The target is a toxin from Nitrosomonadaceae, possibly a single domain of it.

Target sequence: MPAIYKRPLAQEDLIEIWEYIAADSIDRADAFIDIVDDKLRTLATQPGMGRTRDELMAELHSFPVGRYILFYELVTDGIALVRVLHSARDIPAQFAGE

Starting minibinder: MRWHVEAEKERDGDRLHLRFYLVPPDGSAEPRLVAEVTAELRDPDEENEVKFAALRAVYREAAQ

The predicted pose of the binder on its target:
């Protein structure tokens, strides 16, 4: 099984999203995390399923999950989740910093 | 009216201590300490993983 890493900002994103959903339903919040984890397992074995986003960051890919977008990068032994952002966000602004 | 969980974090080097409080909505009662976690972190990224796992467990226990 290829490795799946979560970068610190991605972990912070997931905590914030989980708490937002959990205010309505803890079961739905946990289900969202399960969906993300399932998707990451699929993307780790087939990283080309996501859309390439090299214009934002080298080797970055994106894949939607509901109203959120997973941003992951390819690493030597798998993938690393970089961010999880609401689709309505100003996405390029989240990756500015060159 | 909905309660929520707040966490207090203390960090001393690689040692992380978390206290979790159940907070009633309008401030009508004092927050109640419901859980404490102490962990030795192997790297900085581990802090969020420990907090997230503990937070979810606390919400589950409080919702029973």
């Amino acid at each position: 099984m290829p490795a799946i890493y979560k970068r610190p900002l991605a972990q912070e994103d997931l905590i914030e999203i989980w708490e937002y959903i959990a205010a309505d339903s803890i079961d739905r919040a946990d289900a969202f995390i399960d969906i993300v984890d399932d998707k990451l397992r699929t993307l780790a074995t087939q990283p080309g399923m996501g859309r390439t986003r090299d214009e934002l960051m080298a080797e970055l890919h994106s894949f939607p999950v509901g109203r959120y977008i997973l941003f992951y990068e390819l690493v030597t032994d798998g993938i690393a989740l970089v961010r999880v952002l609401h689709s309505a966000r100003d996405i390029p602004a989240q990756f500015a910093g060159e | 009216m909905r309660w929520h969980v707040e966490a207090e974090k203390e960090r001393d080097g690689d040692r992380l201590h978390l206290r979790f409080y159940l907070v009633p909505p309008d401030g009508s009662a004092e927050p109640r300490l419901v859980a404490e976690v102490t962990a030795e972190l192997r790297d900085p990224d581990e802090e969020n993983e420990v907090k997230f796992a503990a937070l979810r467990a606390v919400y589950r226990e409080a919702a029973q």

All structures and binding effects described here are predictions; none has been measured.

Assume Asp45→Trp + Phe52→Glu + Leu55→Ile + Arg56→Phe are introduced into the starting binder, our first template. Does binding drop?

Prediction: Yes, sharply, so the template stays. On the binder's helix, Phe52 rests against target Leu14, Ile15, Trp18 and Ile33, and Arg56 against Trp18; Leu55 only grazes the target, and Asp45 has no steady partner. The variant cannot be placed reliably. A charge in Phe52's hydrophobic patch is a likely cause, though no edit is isolated.

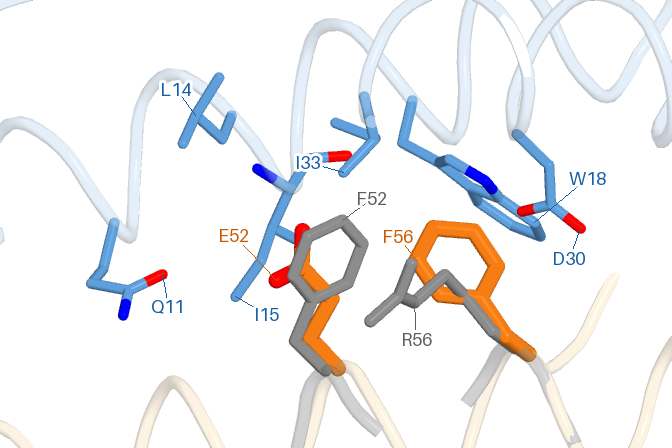
Phe52→Glu + Arg56→Phe overlaid on the earlier pose, with old side chains gray, new ones orange, and target residues, including Leu14, Ile15, Trp18 and Ile33, blue. Here and below, any dashes link polar atoms that lie close in one sampled model; a bond that most other predictions lack is treated as absent in the text.

Relative to the template, is the Val5→Ile variant a tighter or a looser binder?

Prediction: Tighter, and it becomes the template. This strand position just brushes target Glu19 both before and after, so the contacts do not explain the gain.

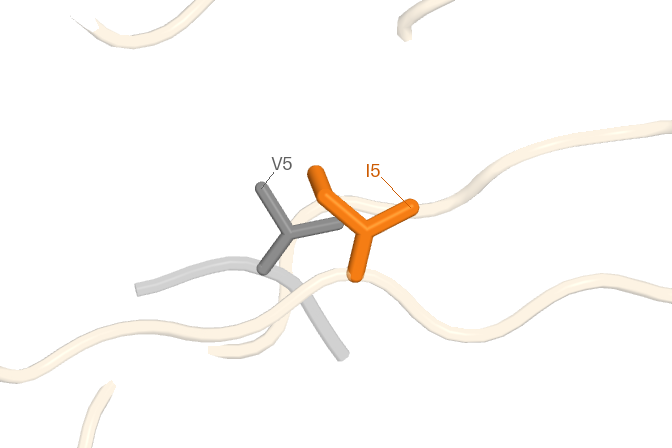
Val5→Ile, with no target residue close enough to draw.

How would Glu49→Asp + Phe52→Ile + Arg56→Lys + Tyr59→Thr change engagement with the target?

Prediction: Engagement weakens greatly, and the edits are dropped. Binder Glu49 and Arg56 form salt bridges with target Lys6 and Asp30, respectively, while Tyr59 lies against Trp18 and hydrogen-bonds to Glu19. Shrinking these helix residues along with Phe52 may sacrifice too much reach, and no dependable pose remains.

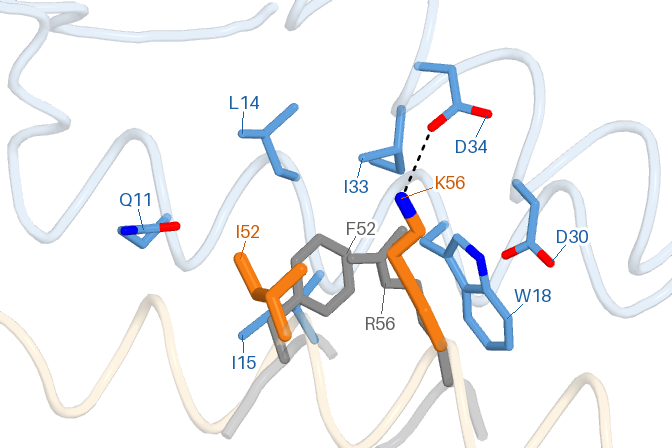
Phe52→Ile + Arg56→Lys near target Leu14, Ile15, Trp18, Asp30 and Ile33.

Might the Asn48→Leu variant bind more poorly?

Prediction: Yes, far poorer binding is expected, so Asn48 stays. This helix residue sits against target Gln11, and with leucine the binder's placement becomes uncertain. Perhaps leucine gives up a polar match without adding enough packing.

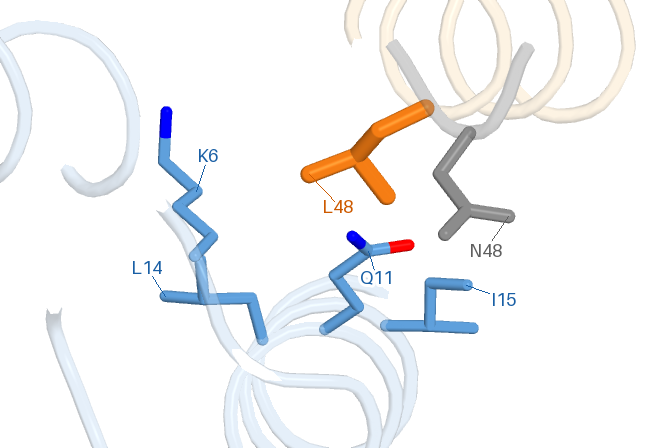
Asn48→Leu beside target Lys6, Gln11, Leu14 and Ile15.

True or false: does His4→Phe + Asn48→Leu make the binder weaker?

Prediction: True, much weaker, and neither edit is kept. Strand residue His4 has no lasting target contact, and phenylalanine there fails to restore the pose lost with Leu48.

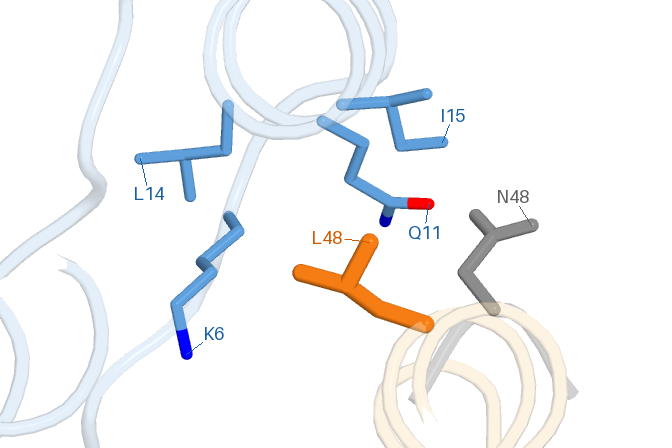
The pair's Asn48→Leu edit, with target Lys6, Gln11, Leu14 and Ile15.

Does Asp14→Asn improve binding?

Prediction: No, it is roughly neutral, and the template stands. Neither side chain holds a target contact from this binder loop, so the charge probably matters little.

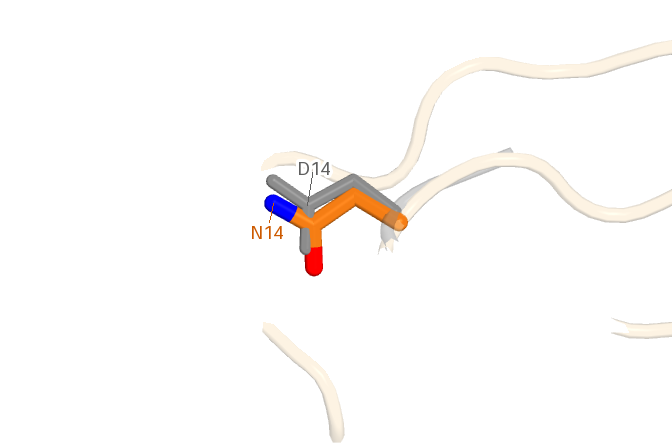
Asp14→Asn, the old binder overlaid on the new pose, with no target residue in range.

Assume Met1→Pro + Ala7→Val + Glu49→Lys + Lys51→Ile are introduced. Does binding drop?

Prediction: No, it rises, giving a new template with a shifted pose. Two previously idle positions engage: strand residue Val7 meets target Ile15, and helix residue Ile51 meets Gln11 and Ile15. Binder Ile5 also gains a backbone hydrogen bond with target Glu19, and Leu55 reaches Trp18.

In exchange, the binder loses Met1's contacts with target Ala22, Ala23 and Ile26, Glu49's bridge to Lys6, Asn48's packing against Gln11 and Tyr59's hold on Glu19. Hydrophobic cover around Ile15 may outweigh these losses, but no single edit can be credited.

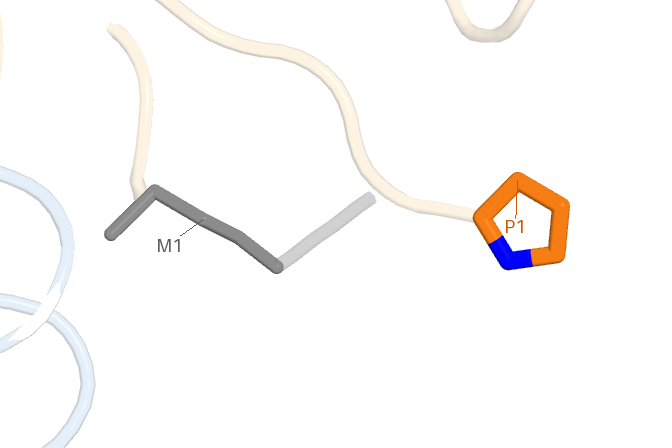
Met1→Pro, the old binder overlaid on the new pose, with no target residue nearby.

Is the Ile5→Val + Phe52→Tyr + Arg56→Met + Tyr59→Val variant tighter or looser than the template?

Prediction: Far looser, so it is discarded. No reliable pose emerges. Methionine cannot reproduce Arg56's bridge to target Asp30, Tyr52 brings a hydroxyl to the hydrophobic patch, and the valines offer less surface to Trp18 and Glu19. Any of these could contribute.

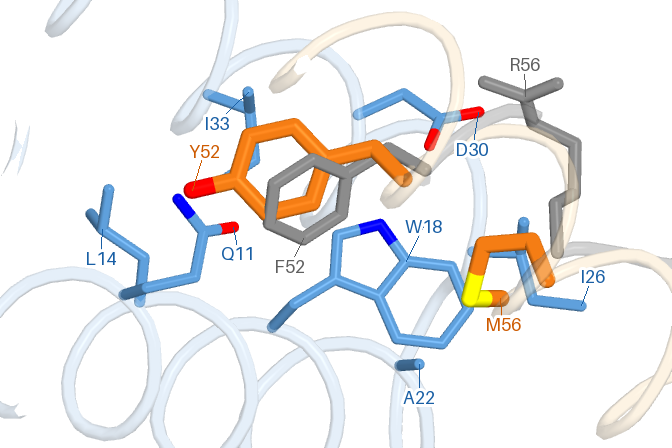
Phe52→Tyr + Arg56→Met overlaid on the earlier pose, near target Leu14, Trp18, Ile26, Asp30 and Ile33.

How would Val7→Tyr + Phe52→Leu change engagement?

Prediction: It weakens severely, leaving the template in place. Both original residues touch target Ile15, and the variant has no convincing placement. Tyrosine may crowd that spot, or leucine may cover the patch poorly.

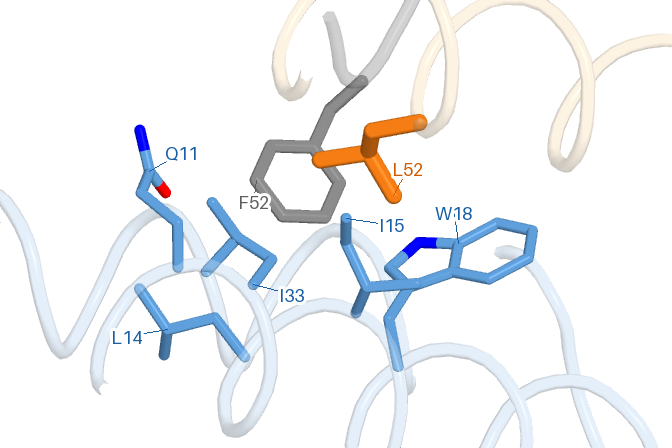
Phe52→Leu among target Gln11, Leu14, Ile15, Trp18 and Ile33.

Might the His4→Glu + Ile51→His variant bind more poorly?

Prediction: Yes, much more poorly, and it is set aside. The pose becomes uncertain. Polar histidine may suit target Ile15 less well than Ile51 does, and glutamate could repel target Glu19, which His4 skims.

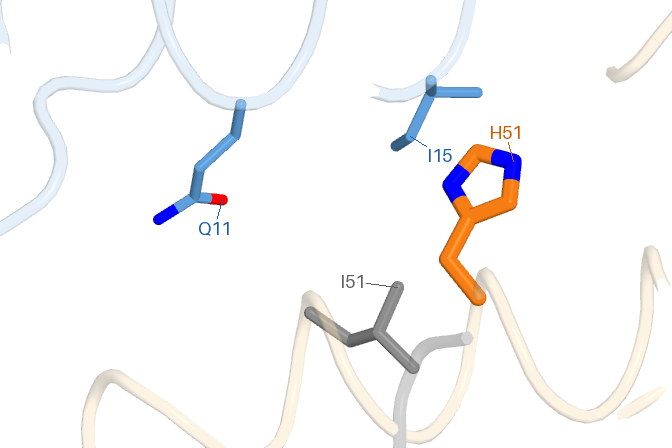
Ile51→His beside target Gln11 and Ile15.

True or false: does Phe52→Ile + Leu55→Met weaken the binder?

Prediction: False; binding barely shifts, and the template is retained. Ile52 keeps target Ile15, Trp18 and Ile33 but loses Leu14, while Met55 reaches Glu19 as well as Trp18. Binder Ile5, Val7 and Tyr59 lose contacts, but new ones appear, including a salt bridge from Arg2 to target Glu19. These exchanges may offset one another.

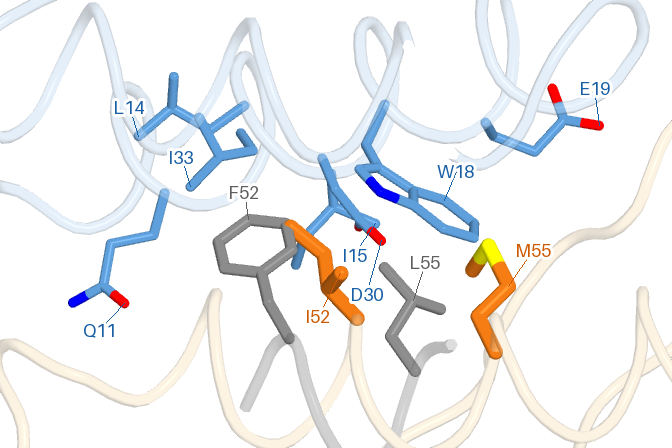
Phe52→Ile + Leu55→Met near target Leu14, Ile15, Trp18, Glu19 and Ile33.

Does Asn48→Phe + Ala54→Ser improve binding?

Prediction: Yes, and both edits enter the template. Asn48, by now hydrogen-bonded to target Asp37, gives way to a ring spanning Lys6, Gln11, Leu14 and Ile15. Binder Tyr59 regains target Glu19 and Arg60 bridges to Asp27, while Ile5 and Val7 lose contacts. Position 54 has no steady partner either way, so the broad ring is the likelier cause, though it is not tested alone.

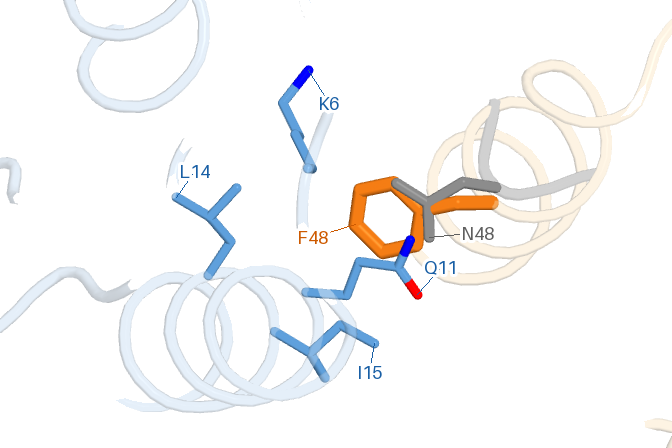
Asn48→Phe, the old binder overlaid on the new pose, with target Lys6, Gln11, Leu14 and Ile15.

Assume Arg56→Tyr is introduced. Does binding drop?

Prediction: Yes, steeply, so Arg56 stays. Arginine both lies against target Trp18 and pairs with Asp30. Tyrosine offers a packing surface but no positive charge, which may explain why no trustworthy pose is found.

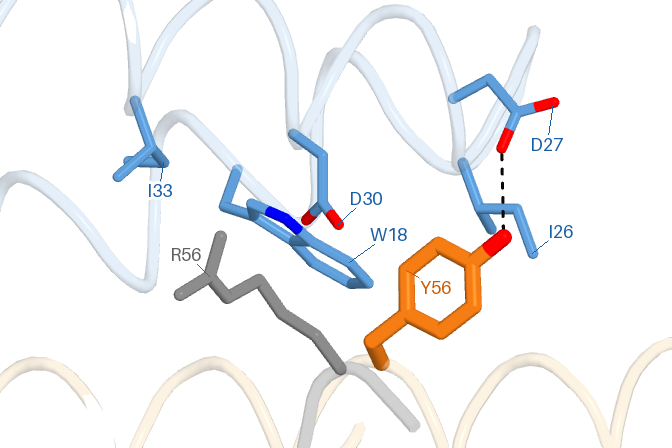
Arg56→Tyr near target Trp18, Ile26, Asp27, Asp30 and Ile33.

Relative to the template, is the Phe48→Leu variant tighter or looser?

Prediction: Much looser, and Phe48 is kept. Leucine still touches target Lys6, Gln11 and Ile15 but misses Leu14. Binder Arg60 loses its bridges to target Asp27 and Asp30, although Ile5, Ile51 and Leu55 gain contacts. The ring's size and shape may help seat the whole helix.

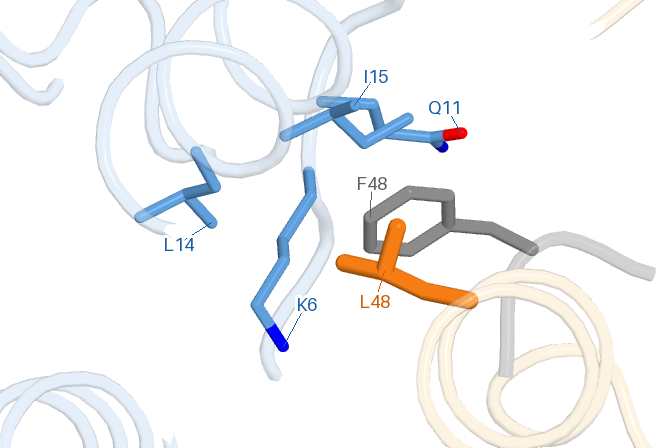
Phe48→Leu beside target Lys6, Gln11, Leu14 and Ile15.

How would Asp43→Ser change engagement?

Prediction: Engagement is essentially unchanged, and the edit is not carried forward. This binder loop position makes no steady target contact with either side chain.

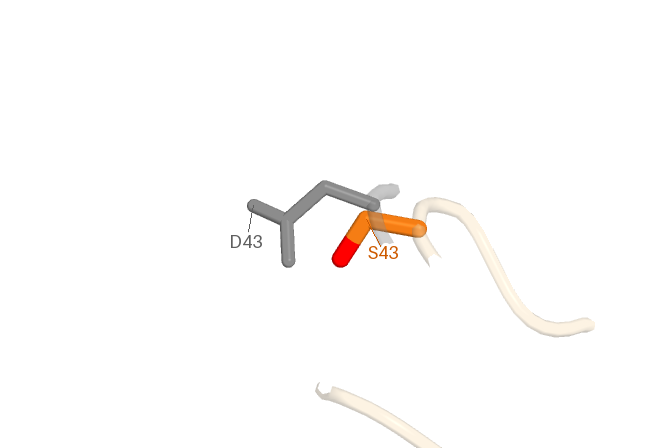
Asp43→Ser, with no target residue near enough to show.

Might the Phe48→Asn + Leu55→Asn + Arg56→Glu + Arg60→Leu variant bind more poorly?

Prediction: Yes, far more poorly, so the template holds. The variant, which cannot be positioned reliably, lacks Phe48's ring and both arginines that pair with target aspartates, and Glu56 may repel Asp30. Leu55 makes only glancing contact, but the effects cannot be separated.

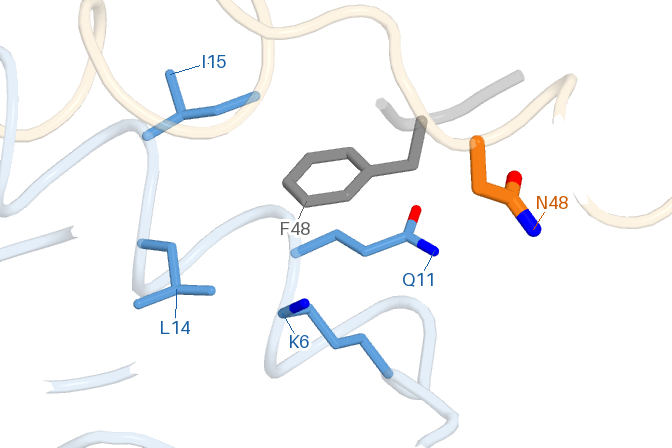
Phe48→Asn overlaid on the earlier pose, with target Lys6, Gln11, Leu14 and Ile15.

The best design overall carries Met1→Pro + Val5→Ile + Ala7→Val + Asn48→Phe + Glu49→Lys + Lys51→Ile + Ala54→Ser and is predicted to bind far better than the start, with a confidently modelled interface.

Final sequence: PRWHIEVEKERDGDRLHLRFYLVPPDGSAEPRLVAEVTAELRDPDEEFKVIFASLRAVYREAAQ

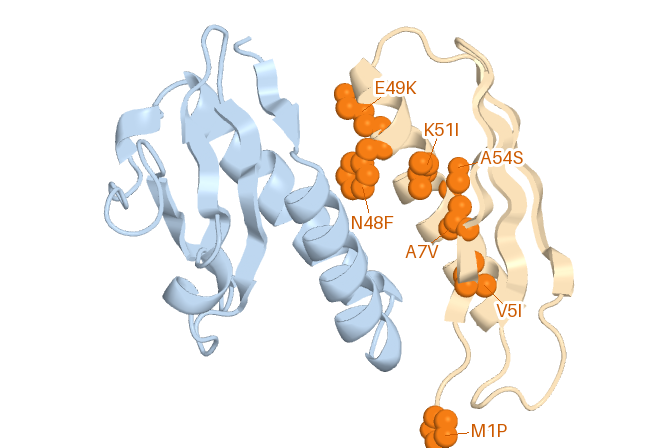
The final complex, target pale blue and binder pale orange, with side chains that differ from the start as orange spheres.

What, then, does this target want? The predictions favor a binder helix that combines aromatic packing with positive charge. Phe48 and Phe52 cover target Leu14 and Ile15, with Phe52 extending to Trp18 and Ile33. Binder Tyr59 leans on target Trp18 and hydrogen-bonds to Glu19. Binder Arg56 and Arg60 lie against target Trp18 and Ile26, respectively, and both bridge to Asp30, with Arg60 also reaching Asp27. Isoleucine is favored over valine at binder position 5, for unclear reasons.

The predictions most clearly disfavor leucine at 48 and tyrosine at 56. Combined edits also caution against acidic residues at 52 or 56, histidine at 51, and shrinking several interface side chains at once, although hydrophobic isoleucine at 52 is tolerated alongside Met55.